# Designing a minibinder for a DUF1364 protein

The target is a DUF1364 domain-containing protein from Microvirgula.

Target sequence: MNKCVQCKEFNLKAAGSIARHGFGKCSGDHPGRYRSVELALVCARYIACDAETVAARAAWVAKLDGGRG

Starting binder: GLLRRYRREMIRLLRRRPSPAARRAIALIDRLYAIVRRDPRAGGSPEGRRLKRELLRIVFFEQPALASGPAAERLQRLAAAFVERIDRLADAQ

The two are predicted to dock like this:
């Protein structure tokens, strides 16, 4: 299994304001589709993203959890 | 207004395929609509944030129980538009 947030095809900016709710988009999906930052699956299109981008995504996601409180 | 139109159309789509997930989604839509209509700031409240996230989770991840094909895609777009509009109203305060 691989997490979509670690994939090169995942994009938080493409999700616009919905990203603040923990969703991004995948370039291989229909334009109206969203994927949770928590989604993990076996995906034939998975391509590992560079470590710096993955770290930036993880930091951003961590701030979403901190807002619950 | 836009929120009333989005709510009406989402409920119409959800009623085509009744299920526990559809009933939960309708309840979330109605509760969100009610609190935001009374107070636009409520969309940014702890309750408002919880309701938005739960609605999006149901619509984006439980879609096989809710709708299929073009109806599922439309429901997802409407839910995103509904939440985005609520966010804009709260941000404007």

All structures and outcomes here are computed rather than measured, so every statement about binding is a prediction.

## Around the target's His21 and His30

Problem: Binder Arg53 grazes the target's Arg20, His21 and Leu64, while Val83 rests on target Ile18 and His21. How does R53K + V83Y compare with the starting design?

Solution: It is predicted to bind worse and is dropped. It cannot be placed reliably on the target, so its contacts are unknown. Tyrosine may be too bulky for valine's place.

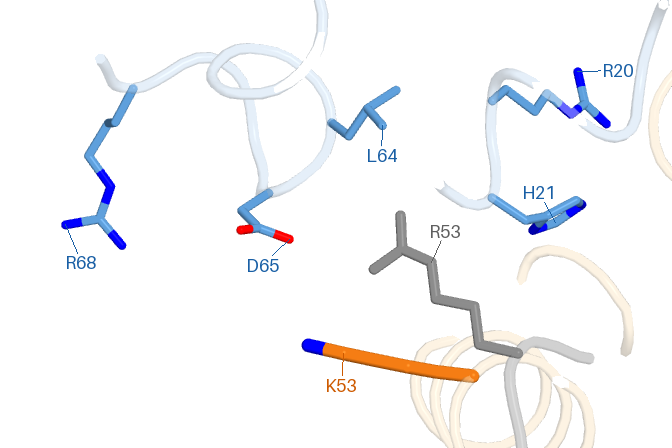
R53K beside target Arg20, His21 and Leu64, with the old side chain gray, the new one orange and target residues blue. These views use one predicted model apiece and draw its polar contacts as dashes; a bond that most other predictions lack is treated as absent in the text.

Problem: Binder Glu73 lies against target His30, and Arg77 brushes target Gly32. What does E73R + R77T do to the starting design?

Solution: The predicted effect is positive, and both edits carry forward. The new residues touch the same partners, while binder Phe60 gains packing on target Arg33. These contacts do not reveal which edit helps.

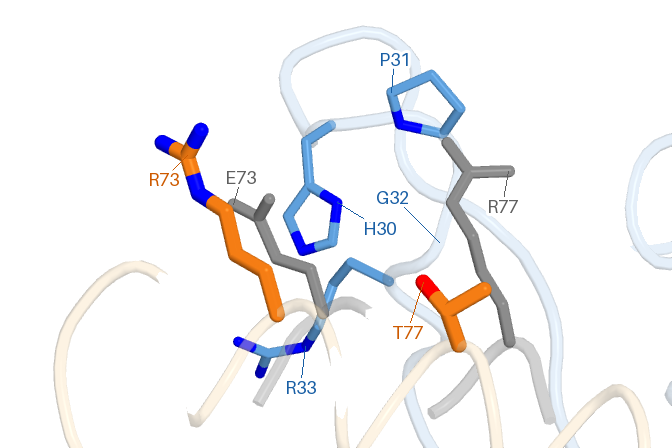
E73R + R77T near target His30, Gly32 and Arg33.

Problem: Binder Arg57 skims target Phe23, Arg73 meets target His30, and Glu84 packs against target Ile18. How does R57H + R73H + E84S compare with the best design so far?

Solution: It is computed to be unfavorable and is set aside. The histidines keep the old contacts, and Ser84 trades Ile18 for a hydrogen bond to target Ser17. Binder Phe60 loses target Arg33, and binder Gln76 loses its hydrogen bond to His30, which may outweigh the new bond.

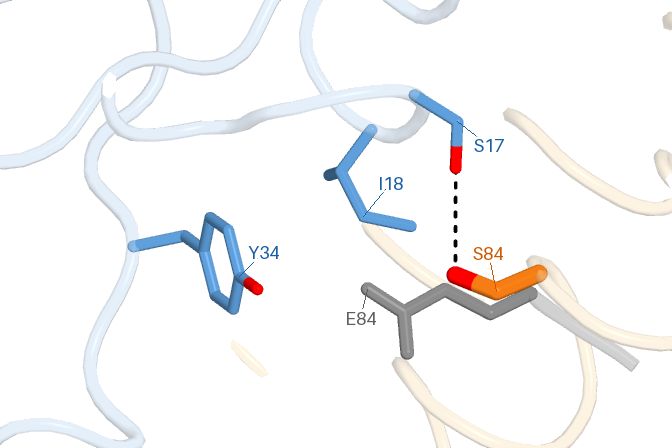
E84S beside target Ser17, Ile18 and Tyr34.

## The target loop from His30 to Leu39

Problem: Binder Phe60 sits against target Phe23, Arg33 and Tyr34, and Gln76 hydrogen-bonds to target His30. What follows from F60H + Q76D?

Solution: The pair is predicted to be advantageous and joins the best design so far. His60 gives up Phe23 but still packs on Arg33 and Tyr34, adding hydrogen bonds from its own backbone to Arg33 and to the backbone of Tyr34. Asp76 keeps the His30 bond and packs against His30 and Arg33. Polar side chains plausibly suit this loop's exposed bonding groups.

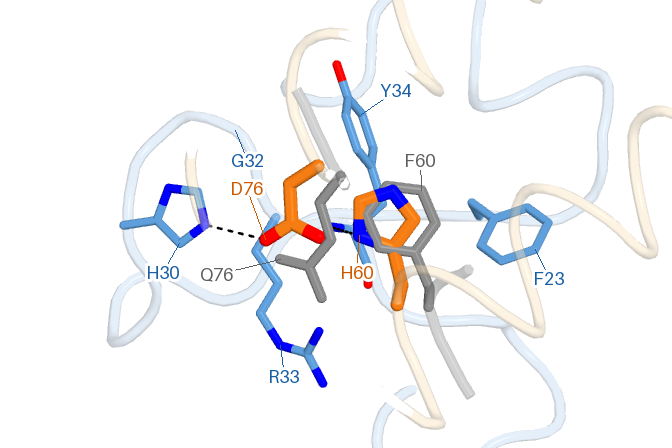
F60H + Q76D among target Phe23, His30, Arg33 and Tyr34.

Problem: Binder His60 now engages target Arg33 and Tyr34, while Asp76 engages target His30 and Arg33. How does H60V + D76H fare?

Solution: This design is predicted to bind far worse and is discarded. Val60 packs on target Phe23 and Tyr34 without hydrogen bonds. His76 touches Arg33 and bonds to the Tyr34 backbone, but leaves His30. Losing the polar links at either position could explain the drop.

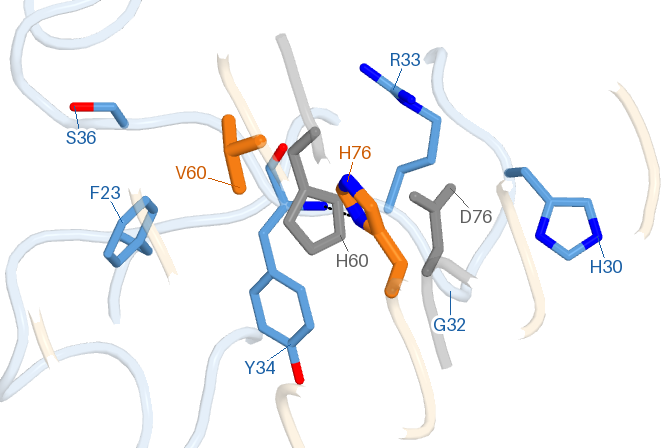
H60V + D76H among target Phe23, His30, Arg33 and Tyr34.

Problem: Binder Phe61 leans on target Ser36 and Leu39, Gln63 grazes target Arg33, and Arg85 has no lasting target contact. What is the effect of F61E + Q63L + R85Q?

Solution: The set is computed to be favorable, and all three edits enter the best design so far. Glu61 keeps the packing and adds a hydrogen bond to the Ser36 backbone, while Leu63 and Gln85 make no persistent contact. Binder Asp76 gains a salt bridge to Arg33, although His60 loses its backbone bond to Arg33 and Ala80 leaves target Ile18. The new polar contacts may account for the gain, but no edit is tested alone.

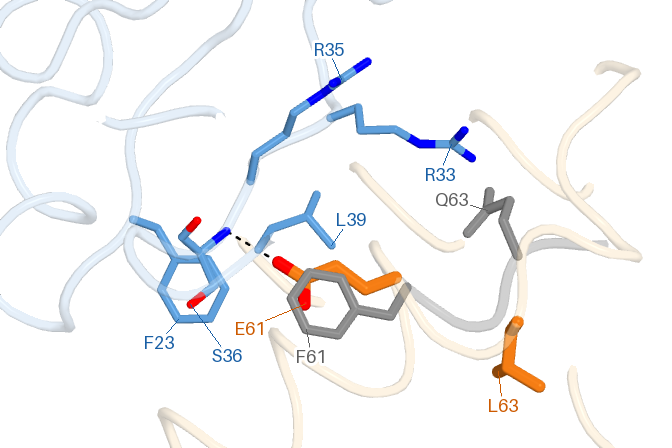
F61E + Q63L near target Arg33, Ser36 and Leu39.

Problem: Binder Ala67, in a loop, brushes target Arg33. Asp76 packs on and bonds to both Arg33 and target His30. What does A67P + D76Q do?

Solution: It is predicted to be tolerated, with little change, and is not adopted. Pro67 has no lasting contact, and Gln76 keeps only the His30 hydrogen bond. Binder His60 regains its backbone bond to Arg33 and Ala80 returns to target Ile18, perhaps compensating. The salt bridge appears dispensable.

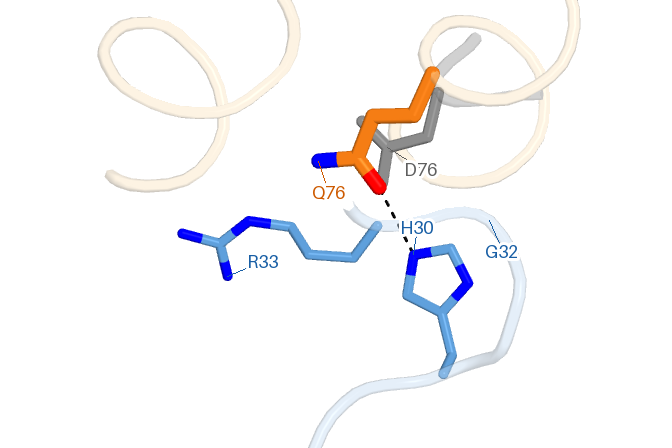
D76Q beside target His30, Gly32 and Arg33.

Problem: Binder Arg73 touches target His30, Asp76 bridges His30 and target Arg33, and Glu84 bonds to target Ser17 while resting on Ile18. How does R73E + D76E + E84Y compare?

Solution: The predicted effect is roughly neutral, so the best design so far stands. Glu73 still touches His30, Glu76 retains the hydrogen bond and salt bridge, and Tyr84 packs on Ser17. A positive charge at 73 therefore seems unnecessary.

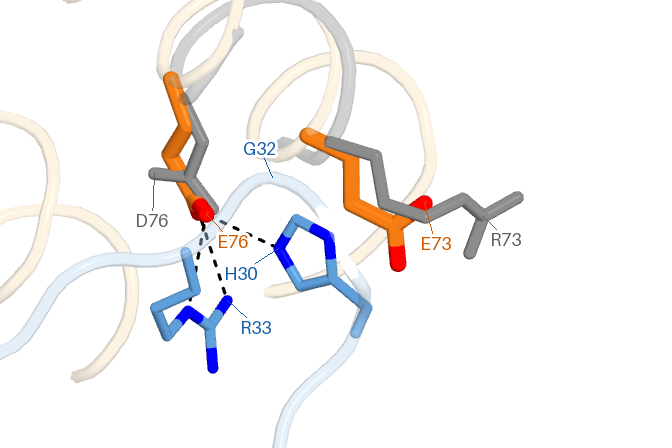
R73E + D76E near target His30, Gly32 and Arg33.

## The Ile18, Phe23 and Tyr34 patch and its edges

Problem: Binder Leu56 nestles against target Ile18, His21 and Phe23, and Ala80 meets target Tyr34. What comes of L56Y + A80M?

Solution: The pair is predicted to be severely damaging and is dropped. No trustworthy binding arrangement emerges. Both side chains grow, so crowding is a possible cause.

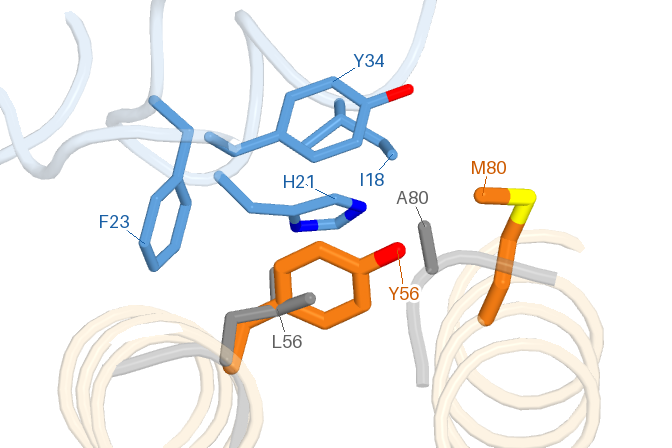
L56Y + A80M among target Ile18, His21, Phe23 and Tyr34.

Problem: Binder Leu56 contacts target Ile18, His21 and Phe23, while Glu61 holds target Ser36 and Leu39. How does L56F + E61R fare?

Solution: It is computed to be strongly unfavorable and is not kept. Phe56 retains Ile18 and Phe23 but exchanges His21 for target Tyr34. Arg61 has no stable contact, probably in part because arginine cannot accept a hydrogen bond as glutamate does.

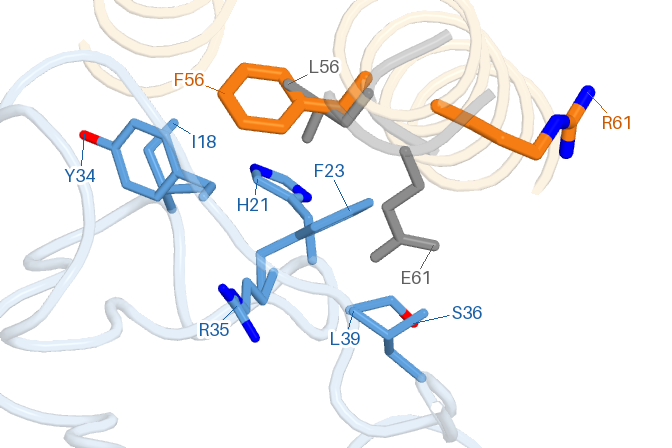
L56F + E61R with target Ile18, His21, Phe23, Tyr34, Ser36 and Leu39.

Problem: Binder His60 packs on target Arg33 and Tyr34 and bonds to the Tyr34 backbone, while Thr77 skims target Gly32. What does H60V + T77R do?

Solution: The predicted effect is strongly negative, and the edits are discarded. Val60 packs on target Phe23 and Tyr34, and its backbone bonds to Arg33, but the Tyr34 bond is gone. Arg77 makes no steady contact. Binder Ala80 regains target Ile18, while Glu61 loses Ser36 and Leu39. Both Val60 designs fare badly, suggesting that histidine helps anchor the loop.

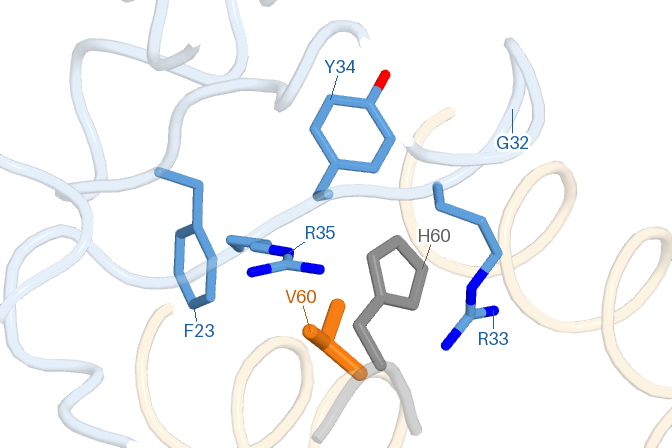
H60V beside target Phe23, Arg33 and Tyr34.

Problem: Binder Ala80 touches target Tyr34, and Val83 touches target Ile18 and His21. What is the result of A80F + V83L?

Solution: The design is predicted to bind much worse and is set aside. Its position on the target is uncertain. Larger side chains on neighboring helical turns may hold the binder away from the surface.

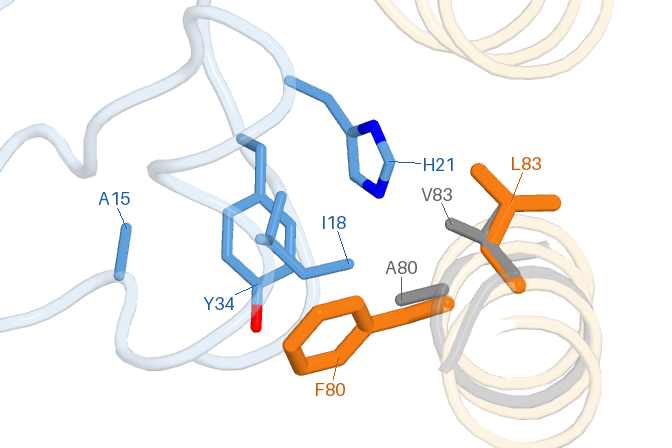
A80F + V83L, laid onto the earlier design's pose, near target Ile18, His21 and Tyr34.

Problem: Binder Leu56 lies on target Ile18, His21 and Phe23, and Glu84 contacts target Ser17 and Ile18. How does L56Y + E84V compare?

Solution: It is computed to be highly unfavorable and is dropped. Tyr56 exchanges His21 for target Tyr34, and Val84 keeps Ile18 without the Ser17 bond. Binder Val83 also loses His21, and Glu61 loses packing on target Ser36. An aromatic ring at 56 may shift how the binder sits.

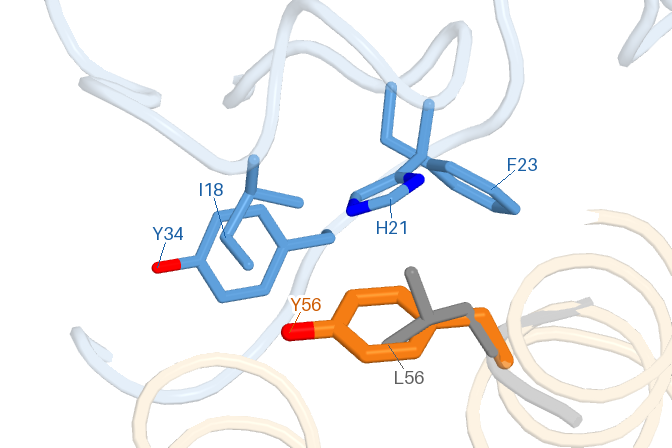
L56Y among target Ile18, His21, Phe23 and Tyr34.

## The target's Ser17 to His21 helix and nearby loops

Problem: Binder Val83 packs on target Ile18 and His21. Asp87 lies against target Arg20, forms a salt bridge with it and hydrogen-bonds to His21. What does V83P + D87K do?

Solution: The predicted effect is sharply negative, and neither edit is kept. The complex cannot be modeled with confidence. Proline may distort the binder's helix, and lysine would bring a positive charge next to Arg20.

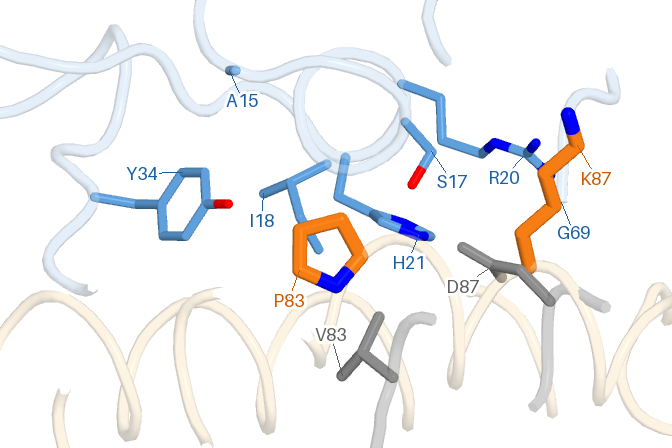
V83P + D87K, laid onto the earlier design's pose, near target Ile18, Arg20 and His21.

Problem: Binder Arg49 touches target Gly69, Glu61 holds target Ser36 and Leu39, and Ala80 meets target Tyr34. How does R49A + E61D + A80D fare?

Solution: The set is predicted to be very damaging and is discarded. Ala49 loses contact, while Asp61 still bonds to Ser36 and touches Leu39. Asp80 presses on target Ile18 and Tyr34, binder Val83 loses Ile18, and binder Arg53 loses its packing on target His21. Placing a charge against hydrophobic side chains may be the main cost.

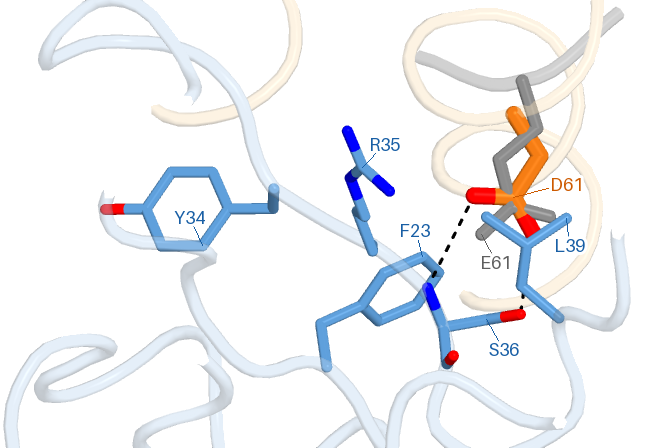
E61D beside target Ser36 and Leu39.

Problem: Binder Arg73 meets target His30, Glu84 contacts target Ser17 and Ile18, and Asp87 bonds to target Arg20 and His21. What follows from R73V + E84Y + D87P?

Solution: This design is predicted to bind far worse and is dropped. No dependable pose is found. Since Tyr84 appears in an earlier neutral design, suspicion falls more on Pro87, which removes an acid and may bend the helix, though Val73 could contribute.

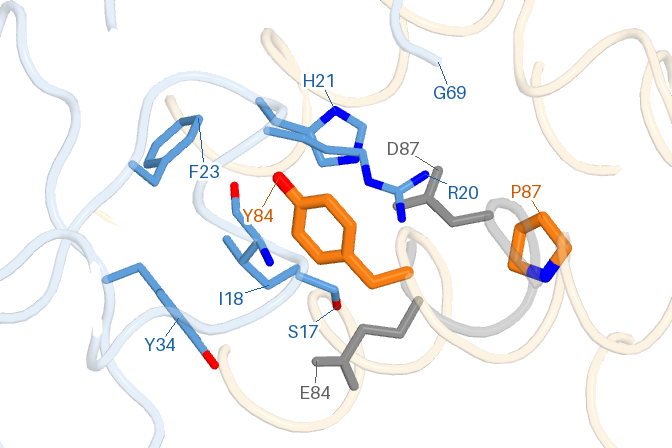
E84Y + D87P, laid onto the earlier design's pose, near target Ser17, Ile18, Arg20 and His21.

Problem: Binder Arg53 rests on target His21, Arg73 on target His30, and Ala80 on target Tyr34. What does R53N + R73H + A80I do?

Solution: It is computed to be unfavorable and is not adopted. Asn53 bonds to the His21 backbone, His73 keeps His30, and Ile80 touches target Ile18 and Tyr34. Binder Arg57 gains target Phe23, but Leu56 loses His21 and Glu61 loses packing on target Ser36. Extra bulk at 80 may displace these contacts.

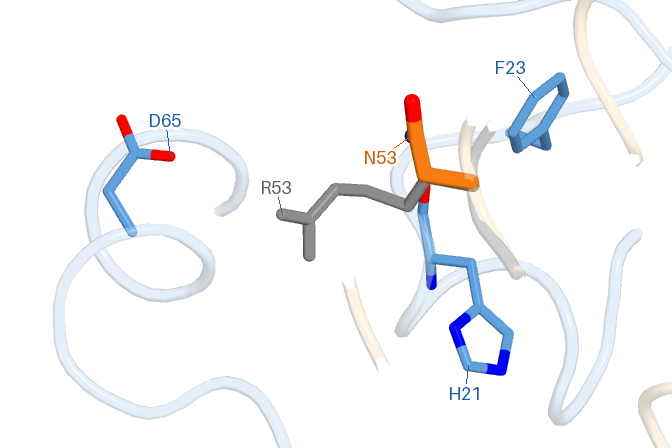
R53N beside target His21, Phe23 and Asp65.

## The resulting complex

The best design overall carries F60H + F61E + Q63L + E73R + Q76D + R77T + R85Q. It is predicted to bind far better than the start, with a confidently modeled interface.

Final binder: GLLRRYRREMIRLLRRRPSPAARRAIALIDRLYAIVRRDPRAGGSPEGRRLKRELLRIVHEELPALASGPAARRLDTLAAAFVEQIDRLADAQ

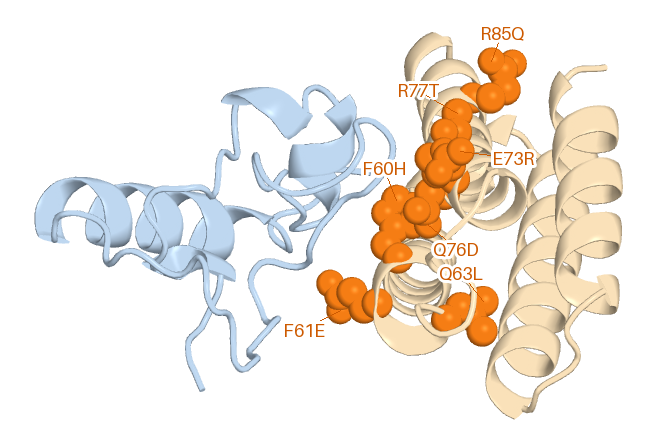
The whole final complex, with the target pale blue, the binder pale orange and side chains that differ from the start as orange spheres.

## What this target wants

The predictions favor a compact hydrophobic center bordered by polar contacts, although edits always come in groups and single-position preferences are inferences. Binder Leu56, Ala80 and Val83 cover the target's Ile18, His21, Phe23 and Tyr34. Every design that replaces one of them is predicted to bind worse.

Along the target's loop, the favored binder residues are histidine at 60 for the Tyr34 backbone, glutamate at 61 for the Ser36 backbone, and a side chain at 76 that hydrogen-bonds to His30, whether aspartate, glutamate or glutamine. On the other side, binder Asp87 and Asp91 pair with target Arg20, though Asp91 is never varied. Positions 73 and 84 appear to allow some variety.

The predictions argue against aromatic rings at 56, added bulk at 80 or 83, a negative charge at 80, valine at 60, positive charges at 61 or 87, and proline within the contacting helix at 83 or 87.